# Reading the interface of a minibinder against BamE

The starting design is a helical, 63-residue minibinder that lies across a stretch of strands and loops on BamE, an outer membrane protein assembly factor from unclassified Betaproteobacteria.

Target sequence: MKLRTSLIATLLLAACASHSGSGLAPGEARREQVQALMGPPALSWKDADGSVQLAYPLGPAGFDTYMVKLGPDGRLQSIANVLDEQTFARIRAGMTKDEVLRLIGPPDYSRSAYFKARDELAWEWRFREIYGNPARFAVLFDATAGSVRNTMILPEHYPKD

Starting design: MAELSEAEKDQYEFMADYYFVMDPEALEKYKNAKTDEERYAVLDELFKENGDDPEEIRRDARR

The binder's first helix rests against the target's strands, its second reaches the target's tail at Tyr158 to Lys160, and its fourth forms a salt bridge with target Lys116. Throughout, residues numbered above 100 are the target's and the rest are the binder's.

All structures and binding effects here are model predictions, and experiments might show something different. Each trial mutates the best design so far, called the reference.

## Trial 1: Y30V/K31P

Problem: What happens when valine and proline replace Tyr30 and Lys31 in the second helix?

Solution: The modelled interface deteriorates. Tyr30 loses its contact with target Lys160, and Pro31 only grazes Asp161, whereas lysine lay against Pro159. A new hydrogen bond from Asp52 to the Lys116 backbone does not compensate. Shorter reach and proline's strain on a helix may both contribute.

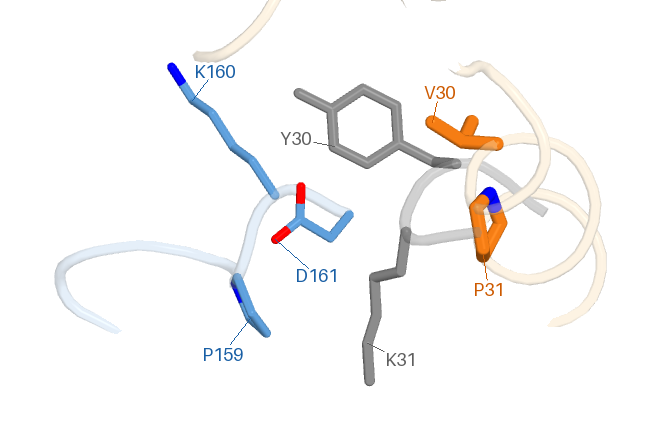
Y30V/K31P near target Pro159, Lys160 and Asp161, with old side chains gray, new ones orange and target residues blue. In every panel, a dashed line is a polar contact in that particular model; the discussion ignores those that don't recur across predictions.

## Trial 2: Y18F

Problem: What follows from removing the hydroxyl of Tyr18 in the first helix?

Solution: This is expected to reduce affinity. Phenylalanine still meets target Phe115, Ala122, Leu140, Met152 and Leu154, but loses Ala138 and the hydrogen bond to Glu124. Tyrosine seems to suit a hydrophobic patch with an acidic edge.

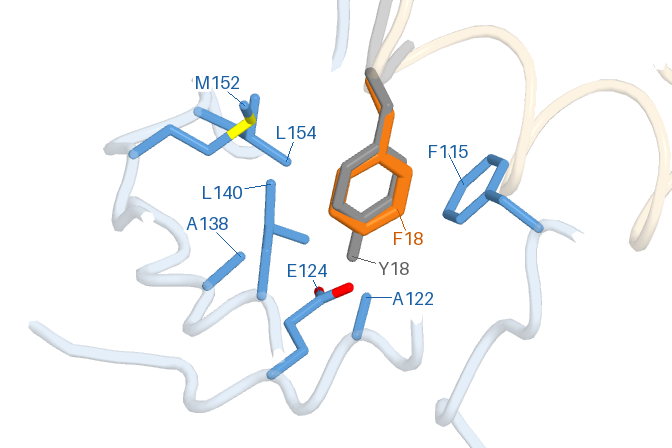
Y18F among target Phe115, Glu124, Leu140 and their neighbours.

## Trial 3: L27A/D52Y

Problem: How does the binder fare with alanine at 27 in the second helix and tyrosine at loop position 52?

Solution: It is expected to be a much weaker binder, and its placement becomes uncertain. Leu27 had rested against target Tyr158, while Asp52 brushed Ala117. Lost hydrophobic contact or a bulkier loop could be responsible.

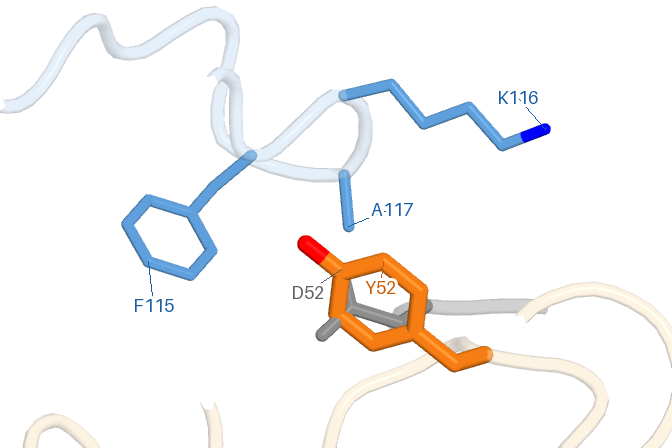
D52Y beside target Phe115, Lys116 and Ala117.

## Trial 4: K31M

Problem: What does methionine do in place of Lys31?

Solution: The modelled interface improves. Met31 keeps the contact with target Pro159 and adds a backbone-to-backbone hydrogen bond with Asp161, while Arg39 in the third helix now meets Lys160. A long, uncharged side chain may settle better against the proline ring. K31M joins the reference.

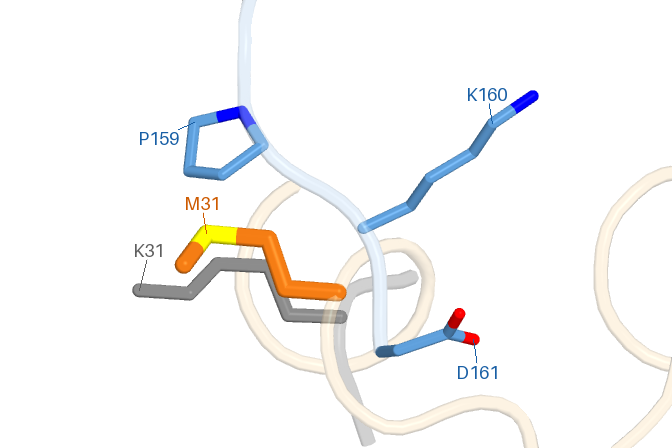
K31M beside target Pro159, Lys160 and Asp161.

## Trial 5: Q11R/F14L

Problem: What comes of arginine at 11 and leucine at 14, both in the first helix?

Solution: The pair is expected to enhance affinity, and both mutations are carried forward. Gln11 had no lasting contact, but the longer Arg11 hydrogen-bonds to the backbone of target Ser112. Leu14 touches only Arg111, giving up phenylalanine's contacts with Ser112, Ala113 and Glu124. This trial alone cannot divide the credit.

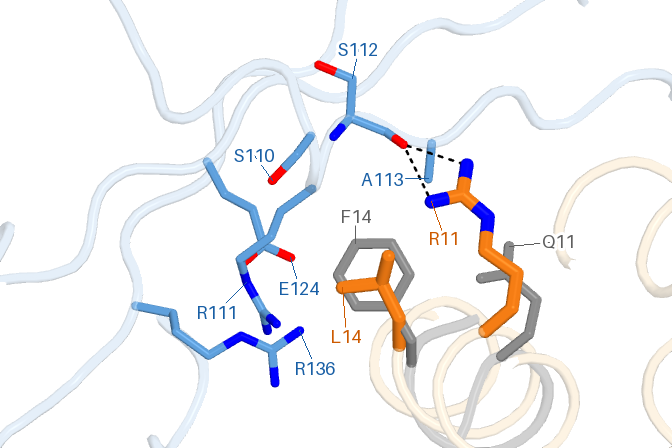
Q11R/F14L near target Arg111, Ser112, Ala113 and Glu124.

## Trial 6: R11M/Y18F

Problem: How does methionine at 11 combine with phenylalanine at 18?

Solution: The modelled interface deteriorates sharply. Two hydrogen bonds disappear, to the target's Ser112 backbone and to Glu124, although the ring at 18 keeps its hydrophobic neighbours. Nonpolar side chains apparently leave these acceptors unserved.

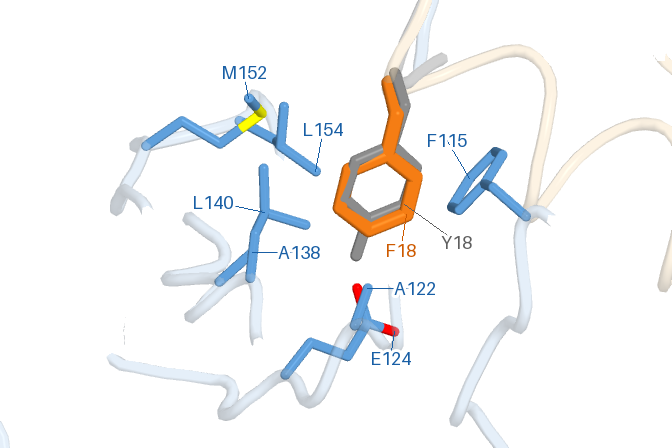
Y18F among target Phe115, Glu124, Ala138 and their neighbours.

## Trial 7: N32K

Problem: What is the effect of lysine in place of Asn32 in the second helix?

Solution: Predicted affinity is essentially unchanged. Neither side chain keeps in contact with BamE, so the added charge has no evident partner there. The reference retains Asn32.

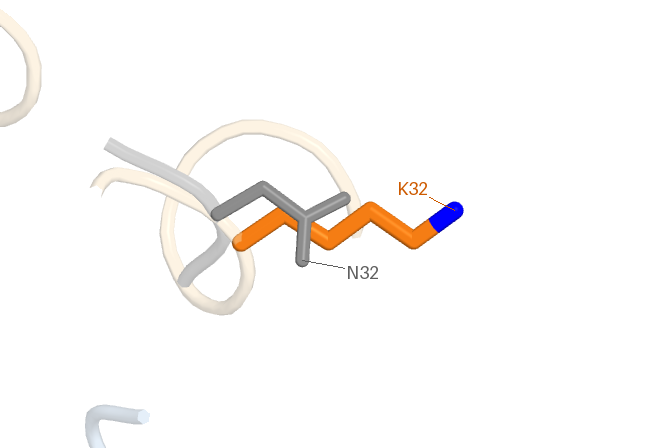
N32K, with no target residue close enough to draw.

## Trial 8: Y18L

Problem: What happens when leucine replaces Tyr18?

Solution: A large drop in affinity is expected. Leucine reaches only target Phe115 and Met152, losing the rest of the patch and the Glu124 hydrogen bond. Since phenylalanine alone cost less, the broad ring appears to matter as well as the hydroxyl.

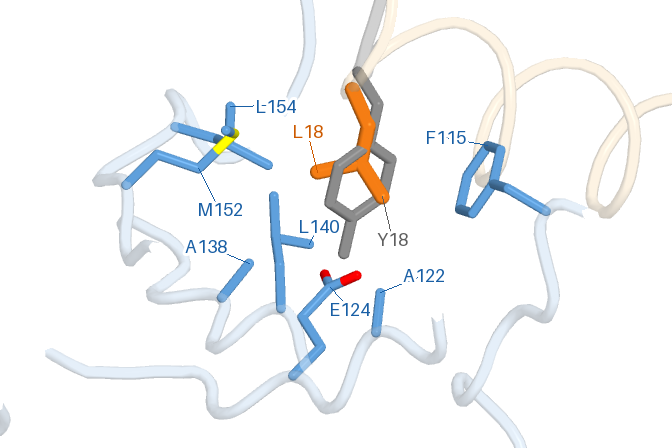
Y18L among target Phe115, Glu124, Met152 and their neighbours.

## Trial 9: G51A/E56P

Problem: How do alanine at loop position 51 and proline at 56 in the fourth helix affect the design?

Solution: The modelled interface deteriorates severely, leaving no reliable binding arrangement. Gly51 had grazed target Ala117, and Glu56 had formed the salt bridge with Lys116. Proline cannot supply that charge, and both mutations restrict the backbone, so the cause remains open.

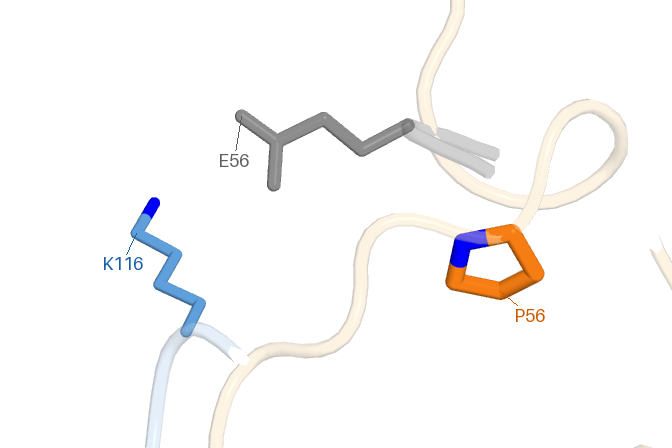
E56P near target Lys116, with the variant laid onto the earlier design's pose.

## Trial 10: M15Y/Y19E

Problem: What results from tyrosine at 15 and glutamate at 19 in the first helix?

Solution: The variant is expected to be a far weaker binder. Yet Tyr15 extends methionine's contact with target Phe115 to Ala113 and Tyr114, hydrogen-bonding to the latter's backbone, and Asp52 bonds to the Ala117 backbone. Glu19 turns a hydrogen bond with Arg118 into a salt bridge but loses Phe115. That lost aromatic contact may matter, though the contacts do not readily explain so large a decline.

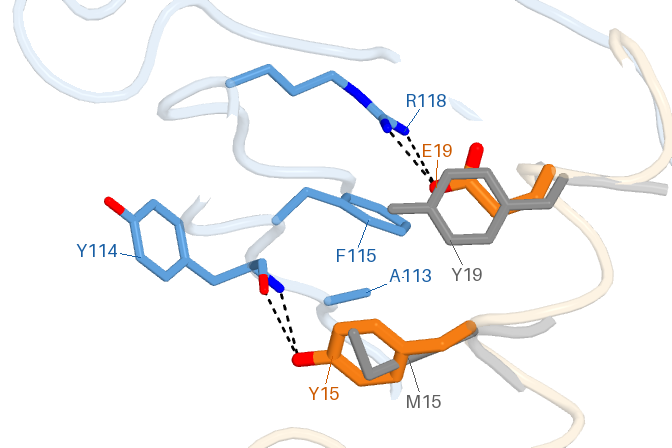
M15Y/Y19E beside target Ala113, Tyr114, Phe115 and Arg118.

## Trial 11: Y30F/D52E

Problem: What changes with phenylalanine at 30 and glutamate at 52?

Solution: The modelled interface improves, and the reference takes both mutations. Tyr30 was by now only skimming target Pro159, whereas Phe30 lies against Lys160. Asp52 had brushed Phe115 through Ala117. One carbon longer, Glu52 rests against Phe115 and Lys116 and hydrogen-bonds to the backbones of Lys116 and Ala117. Either mutation, or both, could account for the gain.

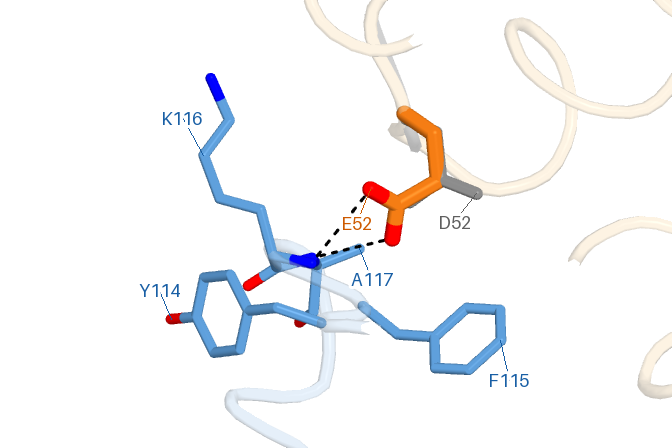
D52E beside target Tyr114, Phe115, Lys116 and Ala117.

## Trial 12: L14F

Problem: What happens when position 14 returns to phenylalanine?

Solution: Affinity is expected to fall. The ring adds target Ser112, Ala113, Glu124 and Arg136 to leucine's contact with Arg111, and Met15 gains Ala113. Contacts alone do not explain the result, though a bulky ring may sit awkwardly among these mostly polar residues.

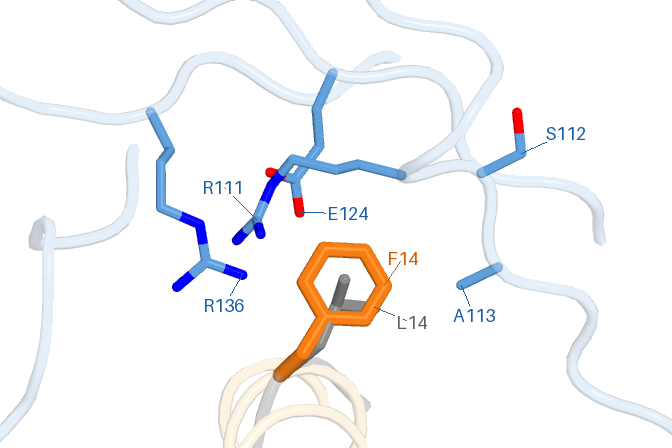
L14F among target Arg111, Ser112, Ala113, Glu124 and Arg136.

## Trial 13: N32K/D44E

Problem: How does lysine at 32 fare alongside glutamate at 44 in the third helix?

Solution: The modelled interface is about as good as before. Neither position engages BamE consistently, before or after mutation, which probably explains the indifference. Neither mutation is kept.

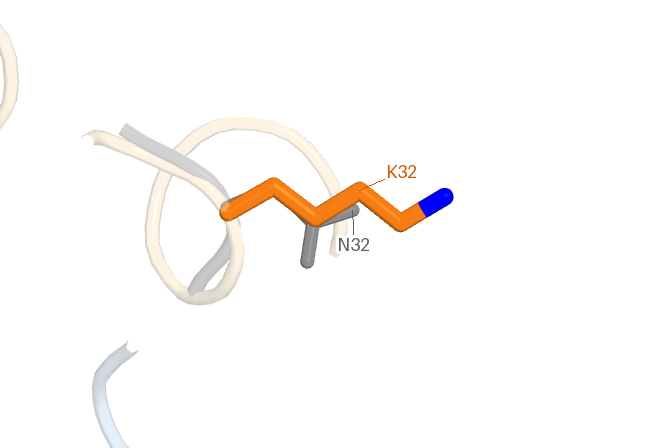
N32K, with no target residue near enough to show.

## Trial 14: M31R/E52L

Problem: What follows when arginine replaces Met31 and leucine replaces Glu52?

Solution: This is expected to reduce affinity greatly, and the binder can no longer be placed with confidence. Met31 had engaged target Pro159 and Asp161, and Glu52 had held Phe115 through Ala117. Arginine restores a positive charge near Lys160, while leucine's side chain cannot hydrogen-bond, so either could be at fault.

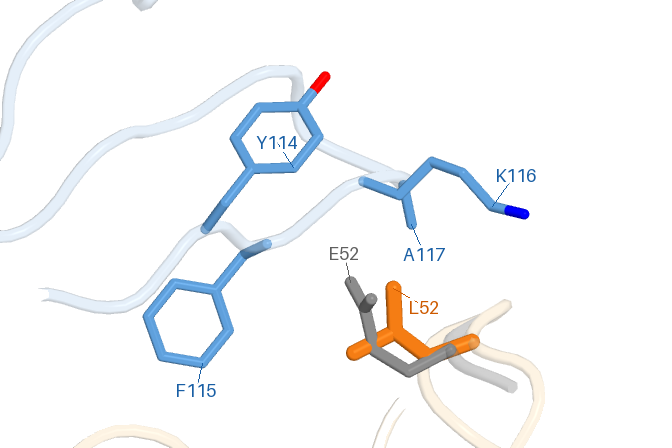
E52L near target Phe115, Lys116 and Ala117, with the variant laid onto the earlier design's pose.

## Trial 15: R11Q

Problem: What does returning position 11 to glutamine do?

Solution: The result is expected to be a weaker binder. The hydrogen bond to the target's Ser112 backbone vanishes, and a new contact between Leu14 and Ala113 does not offset it. With trial 12, this suggests that both mutations from trial 5 contribute.

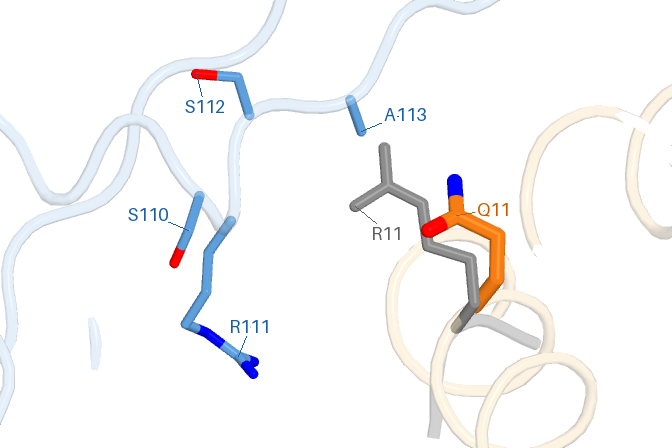
R11Q near target Ser110, Arg111, Ser112 and Ala113.

## Trial 16: L14K/E52Q

Problem: How does the design respond to lysine at 14 and glutamine at 52?

Solution: The modelled interface deteriorates markedly. Lys14 makes new contacts with target Arg136, Glu156 and His157, but brings its positive charge close to Arg111. Gln52 bonds to the Tyr114 and Lys116 backbones, losing the Ala117 bond and glutamate's close packing. Met15 gains Ala113, while Tyr18 sits less snugly against Glu124. Repulsion and the loss of the loop's negative charge are both plausible causes.

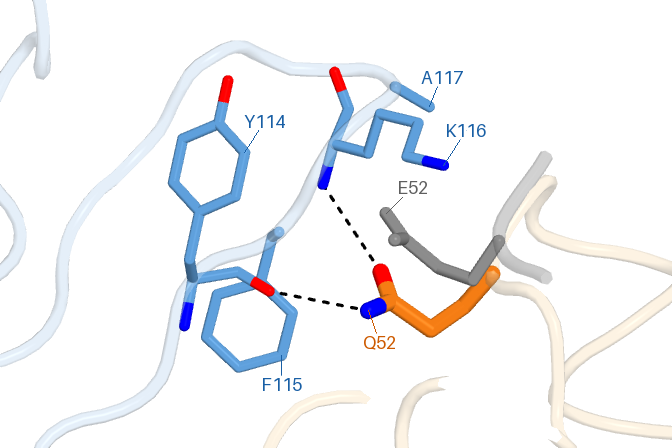
E52Q beside target Tyr114, Phe115, Lys116 and Ala117.

## Trial 17: F30V

Problem: What is the effect of valine at 30 on its own?

Solution: Predicted affinity falls steeply. Valine loses the contact with target Lys160, as in trial 1. Arg39 also parts from Lys160, and Met31 loses its backbone bond to Asp161. The aromatic ring therefore seems to support the binder's wider hold on the tail.

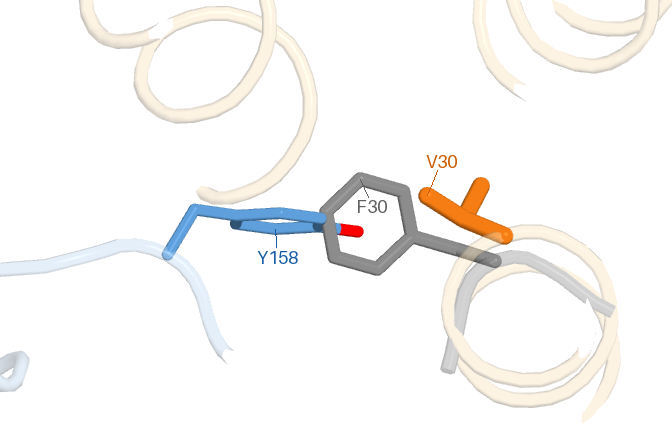
F30V near target Tyr158, with the old binder laid onto the new pose.

## Trial 18: M31S/E52M

Problem: What comes of serine at 31 and methionine at 52?

Solution: A much weaker binder is expected. Ser31 keeps the backbone bond to target Asp161 but trades packing against Pro159 for a hydrogen bond to its backbone. Met52 touches only Phe115, losing both of glutamate's hydrogen bonds. The small serine and the nonpolar methionine may each fit their surroundings poorly.

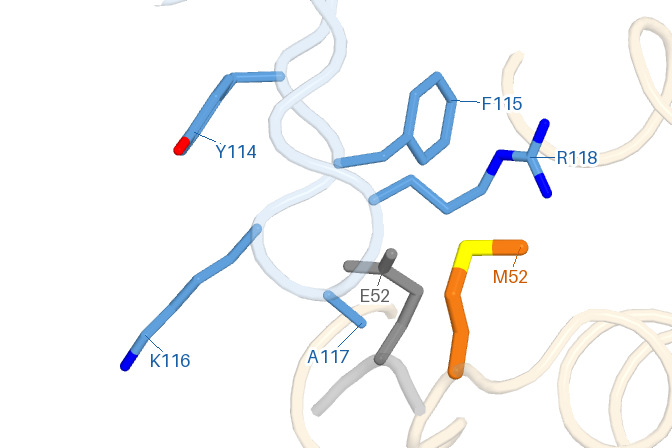
E52M near target Phe115, Lys116, Ala117 and Arg118.

## The resulting design

The best design is the reference from trial 11, carrying Q11R/F14L/Y30F/K31M/D52E. Its interface is confidently modelled, and it is expected to be a far stronger binder than the starting design.

Final design: MAELSEAEKDRYELMADYYFVMDPEALEKFMNAKTDEERYAVLDELFKENGEDPEEIRRDARR

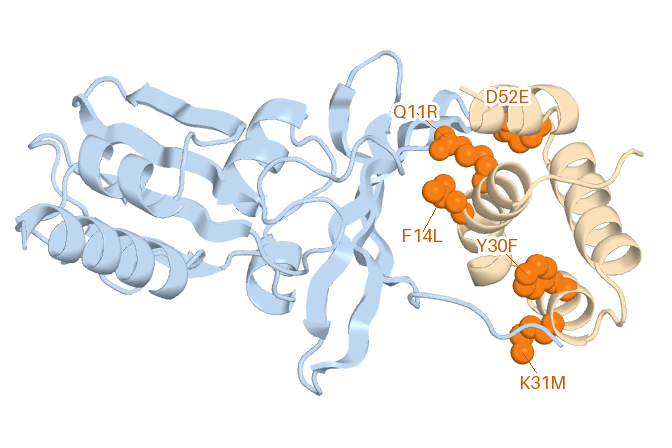
The whole final complex, with the target pale blue, the binder pale orange and the side chains that differ from the start as orange spheres.

## What BamE wants from a binder

At the centre, the predictions favor tyrosine at binder position 18, with its ring covering the target's hydrophobic strand residues and its hydroxyl meeting Glu124. Nearby they prefer arginine at 11, which reaches the Ser112 backbone, and leucine over phenylalanine at 14.

Along the target's tail, they favor an aromatic ring at 30 against Lys160 and methionine at 31 against Pro159. Around target Lys116, the best design uses glutamates at 52 and 56, although neither was tested alone. It also retains Met15 and Tyr19 against Phe115, Phe20 and Leu27 against Tyr158, and salt bridges from Glu13 to Lys160 and Asp17 to Arg136.

The predictions argue against shrinking the side chains at 18 or 30. Less certainly, because these mutations came in pairs, they discourage lysine at 14, uncharged residues at 52 and proline in the contacting helices. The mutations tried at 32 and 44 make little difference, and extra contacts do not by themselves give a better modelled interface.